# Designing a minibinder against an EthD family protein

The target is an EthD family protein from Arcobacteraceae.

Target sequence: MINVSVMYPNSADVKFNKEYYCNKHIPLISQLLGDAIKDIQVSFGLVGASIDEAPAFIAMVFMTFDSIEAFQTAFGPHAQRLVNDIPNYTNAQAQIQISEIASK

Starting binder, 91 residues: SKEKKKLDKALESFDEMMKNFFKEFKEKYGDGGEEFKKIMKELKEMFKERAENKDEEEKKYIIAQFFLAYIQLYSEFLQIYQKKKKEKAKQ

A model of the two together, with the target as the first chain:
Amino acid sequence: MINVSVMYPNSADVKFNKEYYCNKHIPLISQLLGDAIKDIQVSFGLVGASIDEAPAFIAMVFMTFDSIEAFQTAFGPHAQRLVNDIPNYTNAQAQIQISEIASK
Amino acid sequence: SKEKKKLDKALESFDEMMKNFFKEFKEKYGDGGEEFKKIMKELKEMFKERAENKDEEEKKYIIAQFFLAYIQLYSEFLQIYQKKKKEKAKQ
């Protein structure tokens, strides 16, 4: 199984609409990708690792798929709609990574 | 083989993704769509050359990297051109 991580970097000028993300964007992902998503977790940054340090990422989502190909097959047809929705909730440029899930 | 069939389906999905992104960008942003097309064509060629003479497992990761790079670059272009559109509307 693999994990697709989407992380939104924090910055002085970042804007992130948490209500829209949780109530509009995430449900849209689930609706469009359906059963291809085996698990999904959303988190918002609280603190960094040093004194008074802001979190490196203001928001993150971790999605589980059976394989890289399962992700590509499910996401590809809907990518335009999902990526076009990003400006509705943030001005951050997302960082995306695919990882192998080694343990839980 | 089942592995090749899964990879072929992923490649079809990727081609559809590229066509849809390109079509919408051209319709909404005009010249920005042609710039996007040129950069994406160059990116695709770089990944094809990197995939040459690689086994199927290595090709799978190279294609996955290209898939992510394409999405990320589209998102960057989208933000740039939406900002330009808003600034032009204020004039």

Every structure and binding outcome here is a computed prediction; none has been measured.

## Step 1: asparagine in place of Lys9, aspartate in place of Ala64, tryptophan in place of Gln72

Q: In the starting binder, our first incumbent, Lys9 grazes target Thr73, and Ala64 grazes target Ile68, Gln72 and Ile98. Binder Gln72 hydrogen-bonds with target Gln93 and Ala94. Is this variant worth pursuing?

A: No, predicted binding is far worse, and no reliable complex emerges. A charge beside isoleucines or a bulky ring against the target's backbone could be responsible.

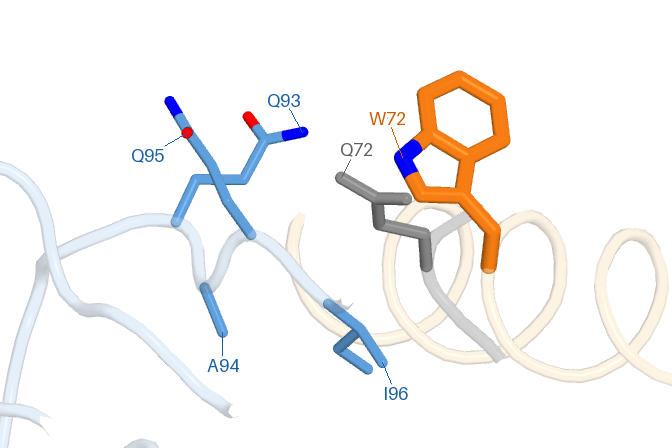
Tryptophan in place of binder Gln72 near target Gln93 to Ile96, with the old side chain gray, the new one orange and target residues blue. Here and below, any dashes link polar atoms that lie close in one sampled model; the text goes by what most predictions agree on, which may be fewer bonds.

## Step 2: serine in place of Ala10, glutamate in place of Leu68, glutamine in place of Glu76

Q: Binder Ala10 rests on target Glu69 and Gln72, Leu68 on the target strand from Ile96 to Ile98, and Glu76 on target Gln93. Keep, cut or indifferent?

A: Cut; modelled binding worsens sharply, leaving the binder's placement uncertain. Glutamate is the likeliest culprit, since burying a charge against isoleucines is costly.

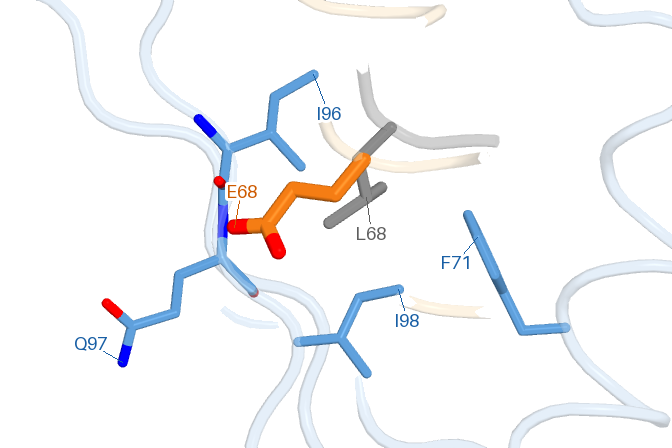
Glutamate in place of binder Leu68, near target Phe71 and Ile96 to Ile98.

## Step 3: glutamate in place of Lys6, glutamine in place of Ala10 and Ser75

Q: Binder Lys6 and Ala10 both touch target Glu69, and Ala10 also meets target Gln72. Binder Ser75 hardly reaches target Val83, Ile86 and Gln93. Does this step sacrifice binding strength?

A: No, predicted strength improves, and this becomes the incumbent. Binder Gln75 packs against all three neighbours and hydrogen-bonds to target Gln93 and the backbone of Ala92 and Ala94. Binder Gln10 bonds to target Gln72. Longer polar side chains probably fill unused space, outweighing any repulsion between binder Glu6 and target Glu69.

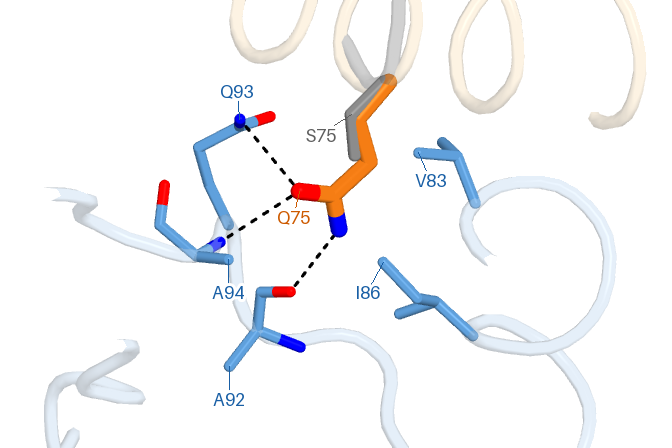
Glutamine in place of binder Ser75, near target Val83, Ile86 and Ala92 to Ala94.

## Step 4: leucine in place of Ala64, tryptophan in place of Phe67, glutamate in place of Tyr74

Q: On the binder's third helix, Ala64 skims the target and Phe67 lies against target Phe71, Gln72 and Phe75. Binder Tyr74 covers target Val83 and Asn84, hydrogen-bonding to the latter. Would this variant bind better or worse than the incumbent?

A: Far worse, by prediction, with no dependable binding arrangement. The larger residues may crowd the interface, while glutamate gives up an aromatic surface.

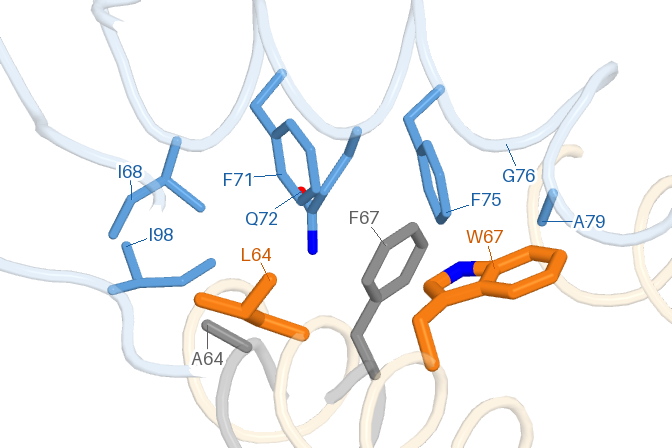
Leucine in place of binder Ala64 and tryptophan in place of Phe67, near target Ile68, Phe71, Phe75 and Ile98.

## Step 5: asparagine in place of Glu24, valine in place of Ala64, glutamate in place of Gln79

Q: Binder Glu24 hydrogen-bonds to target Gln80 and Asn84, and binder Gln79 to the backbone of target Asn91. Ala64 still makes glancing contact. Would you expect these substitutions to help engagement?

A: No, they are predicted to hinder it severely, and the model finds no convincing fit. Each enlargement of Ala64 has accompanied such a loss, suggesting tight space, though other substitutions always came along.

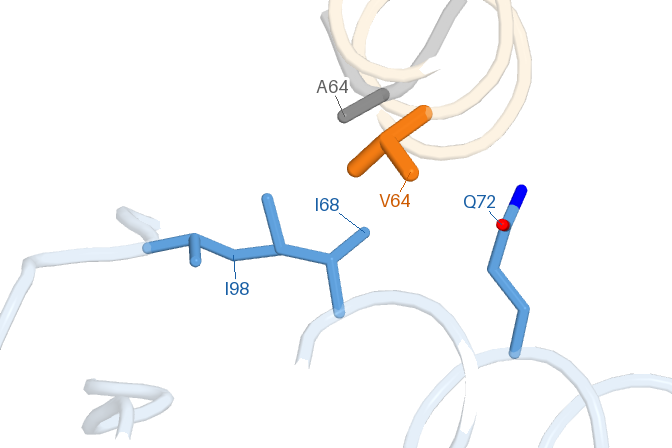
Valine in place of binder Ala64, near target Ile68, Gln72 and Ile98.

## Step 6: lysine in place of Asp8, isoleucine in place of Phe14, leucine in place of Tyr61

Q: Binder Asp8 and Phe14 have no lasting target contact, while Tyr61 leans on target Ile68. Does this variant merit pursuing?

A: Yes, it is predicted to bind better and takes over as incumbent. Binder Lys8 stays clear, Ile14 brushes target Gln72, and Leu61 only grazes target Ile68. These contacts hardly explain the gain. The binder may settle differently, since its Leu68 now reaches target Phe71.

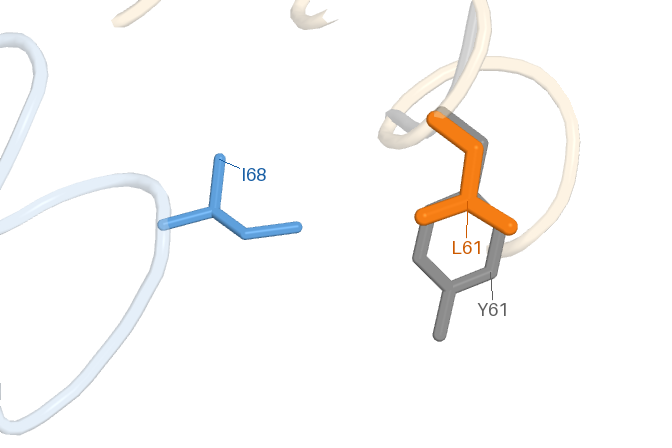
Leucine in place of binder Tyr61, near target Ile68.

## Step 7: isoleucine in place of Glu16, methionine in place of Phe21, aspartate in place of Glu24

Q: Along the binder's first helix, Glu16 touches target Pro77, Phe21 covers target Ala79 and Gln80, and Glu24 bonds to target Gln80 and Asn84. What is your call: keep, cut or indifferent?

A: Keep; computed binding improves, so all three carry forward. The new residues hold much the same contacts, and binder Lys28 gains a hydrogen bond to target Asn84. Isoleucine plausibly suits proline's nonpolar ring, but its contribution is not isolated.

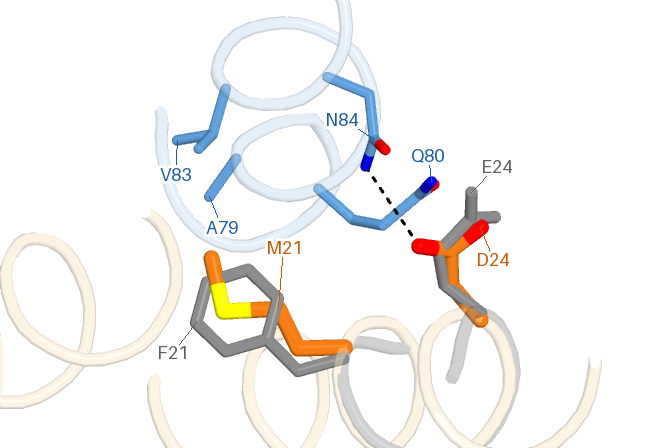
Aspartate in place of binder Glu24 and methionine in place of Phe21, near target Ala79, Gln80, Val83 and Asn84.

## Step 8: lysine in place of Glu76

Q: Binder Glu76 hydrogen-bonds to target Gln93 through its backbone. Does reversing its charge cost binding strength?

A: No, predicted strength rises, giving a new incumbent. Lys76 keeps that bond and also packs on target Gln93, perhaps using its long hydrocarbon stem. Elsewhere, binder Gln10 and Ser13 gain hydrogen bonds to target Gln72, and Ala64 settles onto target Ile68.

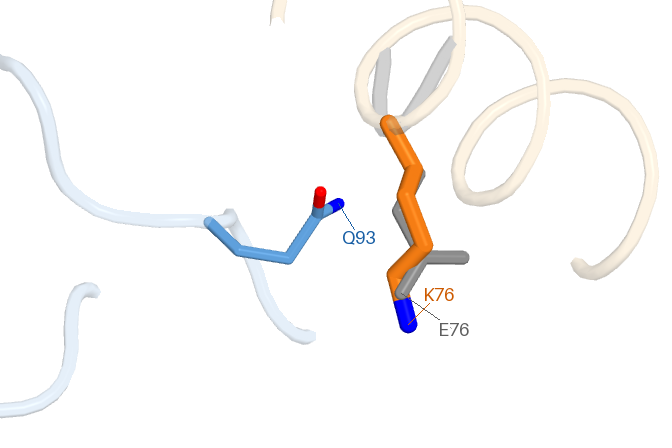
Lysine in place of binder Glu76, near target Gln93.

## Step 9: histidine in place of Ile16, tyrosine in place of Leu68, leucine in place of Tyr74

Q: Binder Ile16 sits on target Pro77, and Leu68 on the target strand. Binder Tyr74 packs on target Gln80 and Val83 and bonds to Asn84. Better or worse than the incumbent?

A: Predicted binding is much worse, with no trustworthy complex. Tyrosine may be too large against the strand, and leucine cannot supply Tyr74's hydrogen bond.

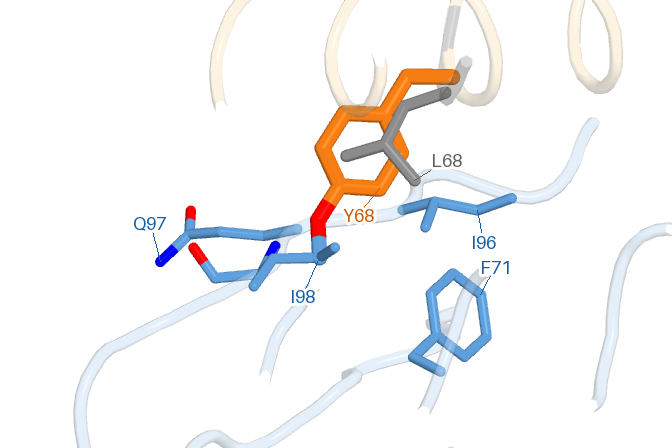
Tyrosine in place of binder Leu68, near target Phe71 and Ile96 to Ile98.

## Step 10: asparagine in place of Ile63

Q: Binder Ile63 only brushes target Gln72. Should a polar residue here help the binder engage?

A: No, modelled engagement seems unaffected, and the incumbent stays. Asn63 makes the same faint contact, so this position probably contributes little, although binder Gln10 and Ser13 lose some bonding to target Gln72.

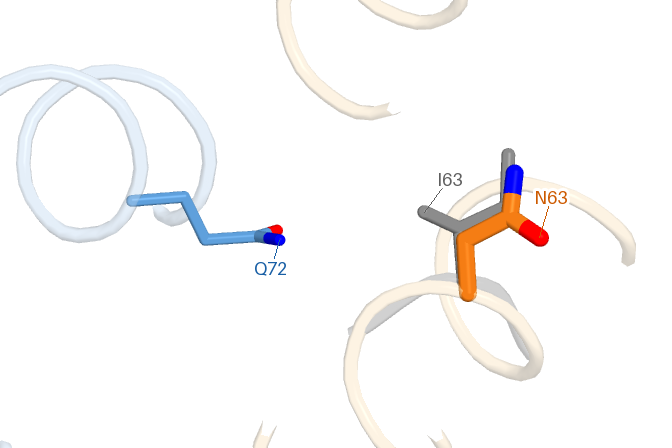
Asparagine in place of binder Ile63, near target Gln72.

## Step 11: glutamine in place of Met21, glutamate in place of Asp24, isoleucine in place of Gln75

Q: Binder Met21 packs on target Ala79 and Gln80, Asp24 bonds to target Gln80 and Asn84, and Gln75 bonds along the target's Ala92 to Ala94 loop. Is this one worth pursuing?

A: No, it is predicted to bind far worse. Binder Glu24 preserves its bonds, but Gln21 scarcely touches the target and Ile75 retains only packing on target Ile86. Isoleucine's side chain cannot hydrogen-bond to the loop, which probably matters alongside the lost methionine packing.

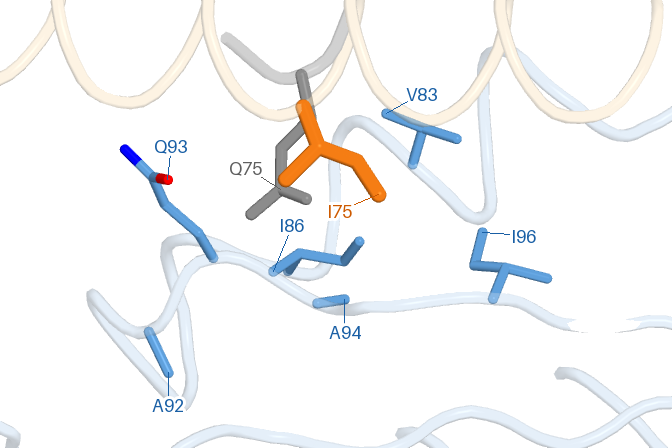
Isoleucine in place of binder Gln75, near target Val83, Ile86 and Ala92 to Ala94.

## Step 12: asparagine in place of Asp24, glycine in place of Leu68, leucine in place of Tyr74

Q: Binder Asp24 and Tyr74 both bond to target Asn84, while Leu68 covers target Ile96 to Ile98. Keep, cut or indifferent?

A: Cut; predicted binding falls steeply, and the docking becomes unreliable. Glycine removes the side chain facing the strand and tends to loosen helices, though losing Tyr74 or Asp24 could also contribute.

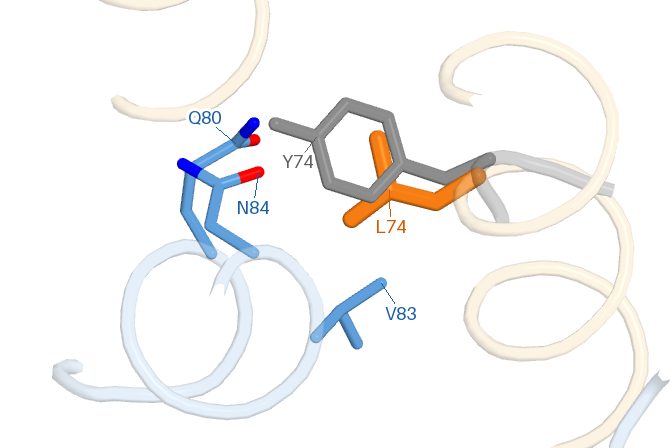
Leucine in place of binder Tyr74, near target Gln80, Val83 and Asn84.

## Step 13: alanine in place of Glu6, glutamine in place of Lys28, methionine in place of Gln72

Q: Binder Glu6 lies beside the like-charged target Glu69, and Lys28 bonds to target Asn84. Binder Gln72 packs on target Ile96 and bonds to it and Gln93. Is strength sacrificed?

A: No, predicted strength is preserved, and the incumbent stands. Binder Ala6 removes the charge conflict, while Gln28 loses its bond. Binder Met72 drops the bond to target Ile96 but keeps the packing and its backbone bond to target Gln93. Small gains and losses may cancel.

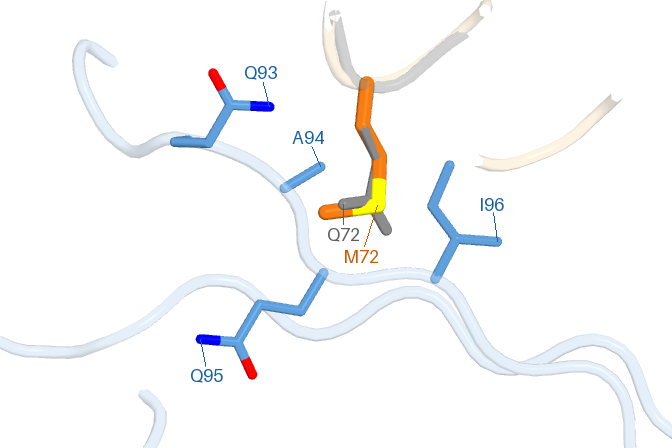
Methionine in place of binder Gln72, near target Gln93 to Ile96.

## Step 14: aspartate in place of Asn20, leucine in place of Phe67, phenylalanine in place of Leu78

Q: Binder Asn20 bonds to target Pro77's backbone, Phe67 spans target Phe71, Gln72, Phe75 and Gly76, and Leu78 skims target Val83 and Asn84. How would this variant compare with the incumbent?

A: It is predicted to bind far worse. Binder Phe78 gains packing on target Asn84 and Pro87, but Leu67 no longer reaches target Phe75 or Gly76. Binder Asp20 loses the backbone bond, presumably because aspartate cannot donate to a carbonyl.

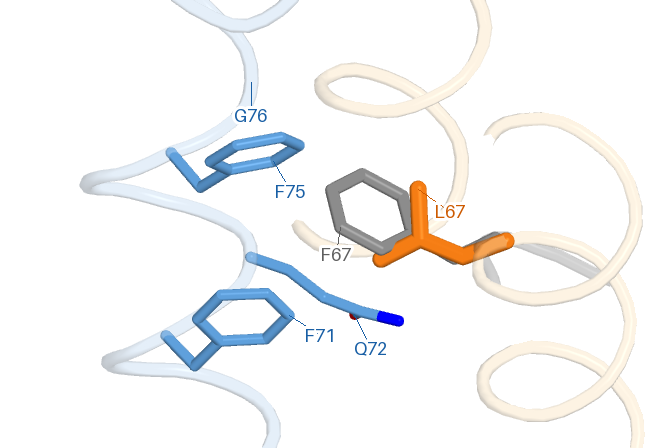
Leucine in place of binder Phe67, near target Phe71, Gln72, Phe75 and Gly76.

## Step 15: leucine in place of Ile62

Q: Binder Ile62 makes no persistent target contact. Would you expect leucine to help?

A: No, computed engagement is about the same, so the incumbent remains. Leu62 also stays off the target, and the similar side chain probably disturbs little.

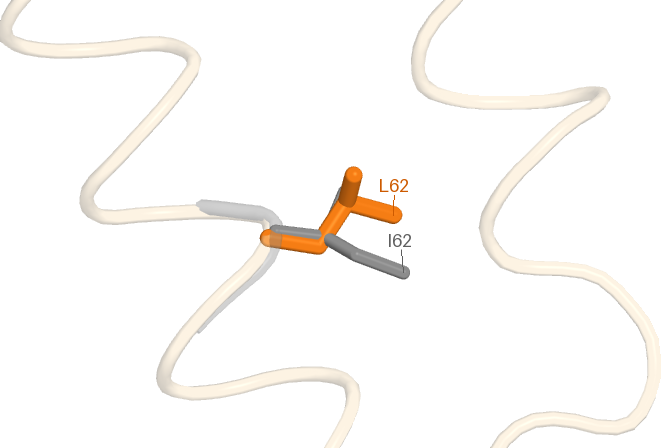
Leucine in place of binder Ile62, with no target residue close enough to draw.

## Step 16: histidine in place of Met17

Q: Binder Met17 lies over target Gly76 and Ala79. Is the histidine variant worth pursuing?

A: No, modelled binding is far worse. His17 touches target Gly76 and Pro77 but leaves Ala79, and binder Gln10 and Ser13 lose bonds to target Gln72. A new salt bridge between binder Lys60 and target Glu69 does not compensate. Flexible, nonpolar methionine probably fits these small residues better than a rigid polar ring.

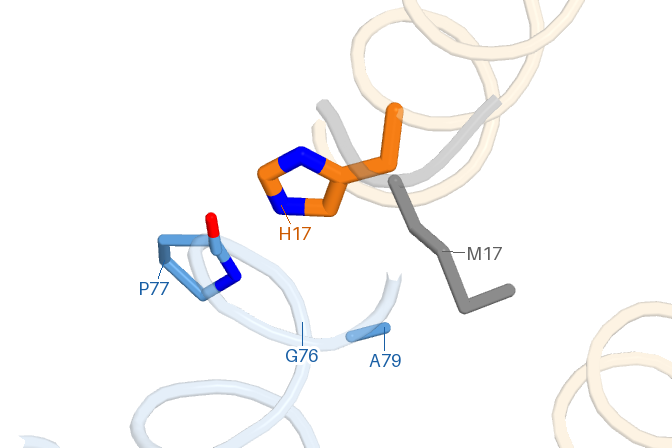
Histidine in place of binder Met17, near target Gly76, Pro77 and Ala79.

## Step 17: serine in place of Ala64, leucine in place of Phe67, isoleucine in place of Leu78

Q: Binder Ala64 packs on target Ile68, Phe67 stretches from target Phe71 to Gly76, and Leu78 lightly touches target Val83 and Asn84. What is your call?

A: Cut; predicted binding worsens greatly. Binder Ser64 keeps its contact and Ile78 packs more closely, but Leu67 again misses target Phe75 and Gly76. The repeat suggests that phenylalanine's broad ring matters.

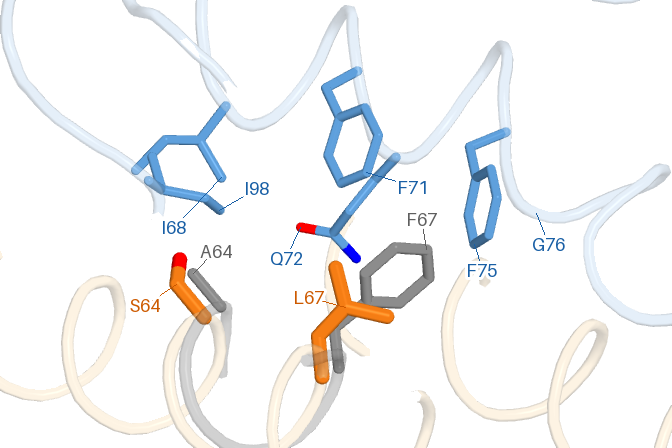
Leucine in place of binder Phe67 and serine in place of Ala64, near target Ile68, Phe71, Phe75 and Gly76.

## Step 18: methionine in place of Gln10

Q: Binder Gln10 packs on target Glu69 and Gln72 and hydrogen-bonds to the latter. Does methionine sacrifice strength?

A: No, predicted strength holds level, and the incumbent stays. Met10 keeps the packing without the hydrogen bonds, suggesting those bonds are dispensable.

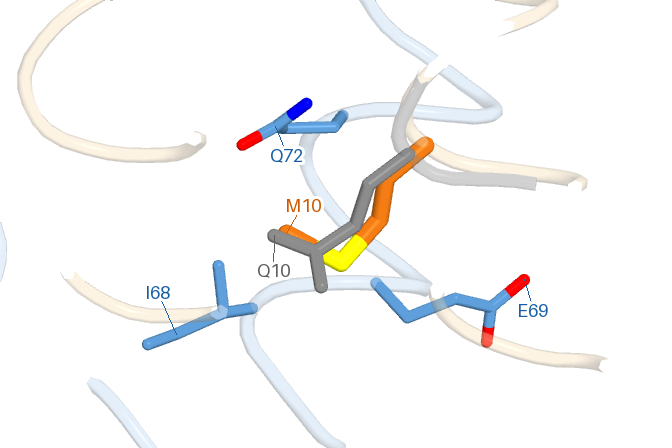
Methionine in place of binder Gln10, near target Ile68, Glu69 and Gln72.

## The final design

The best design comes from step 8 and combines the substitutions of steps 3, 6, 7 and 8. It is predicted to bind far better than the starting binder, with a confidently modelled interface.

Final sequence: SKEKKELKKQLESIDIMMKNMFKDFKEKYGDGGEEFKKIMKELKEMFKERAENKDEEEKKLIIAQFFLAYIQLYQKFLQIYQKKKKEKAKQ

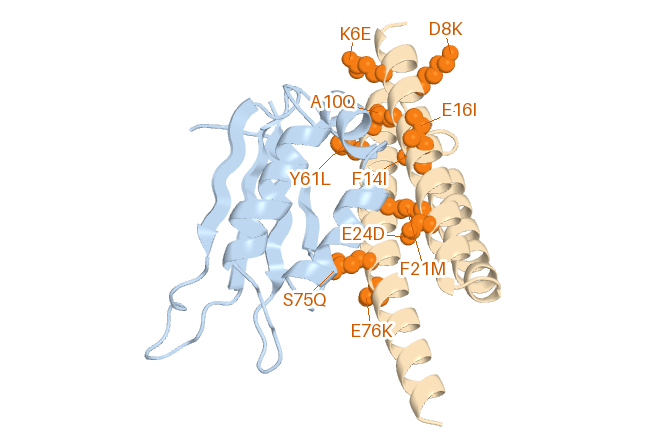
The final complex, with the target pale blue, the binder pale orange and side chains that differ from the start as orange spheres.

## What this target wants

The predictions favor a nonpolar core: binder Met17 over target Gly76 and Ala79, Phe67 against target Phe71 and Phe75, and Leu68 on the Ile96 to Ile98 strand, with a small residue at binder position 64. Binder Ile16 and Met21 extend this packing.

Around that core, they favor binder Gln75 bonding to the target's Ala92 to Ala94 loop, Lys76 against target Gln93, and Tyr74 and an acidic residue at 24 meeting target Gln80 and Asn84. Binder positions 10, 62 and 63 tolerate the replacements tried.

In the binder, the predictions argue against histidine at 17. Less directly, because these substitutions came in groups, they discourage enlarging Ala64, replacing Phe67, Leu68 or Tyr74, and removing the polar side chain at 75.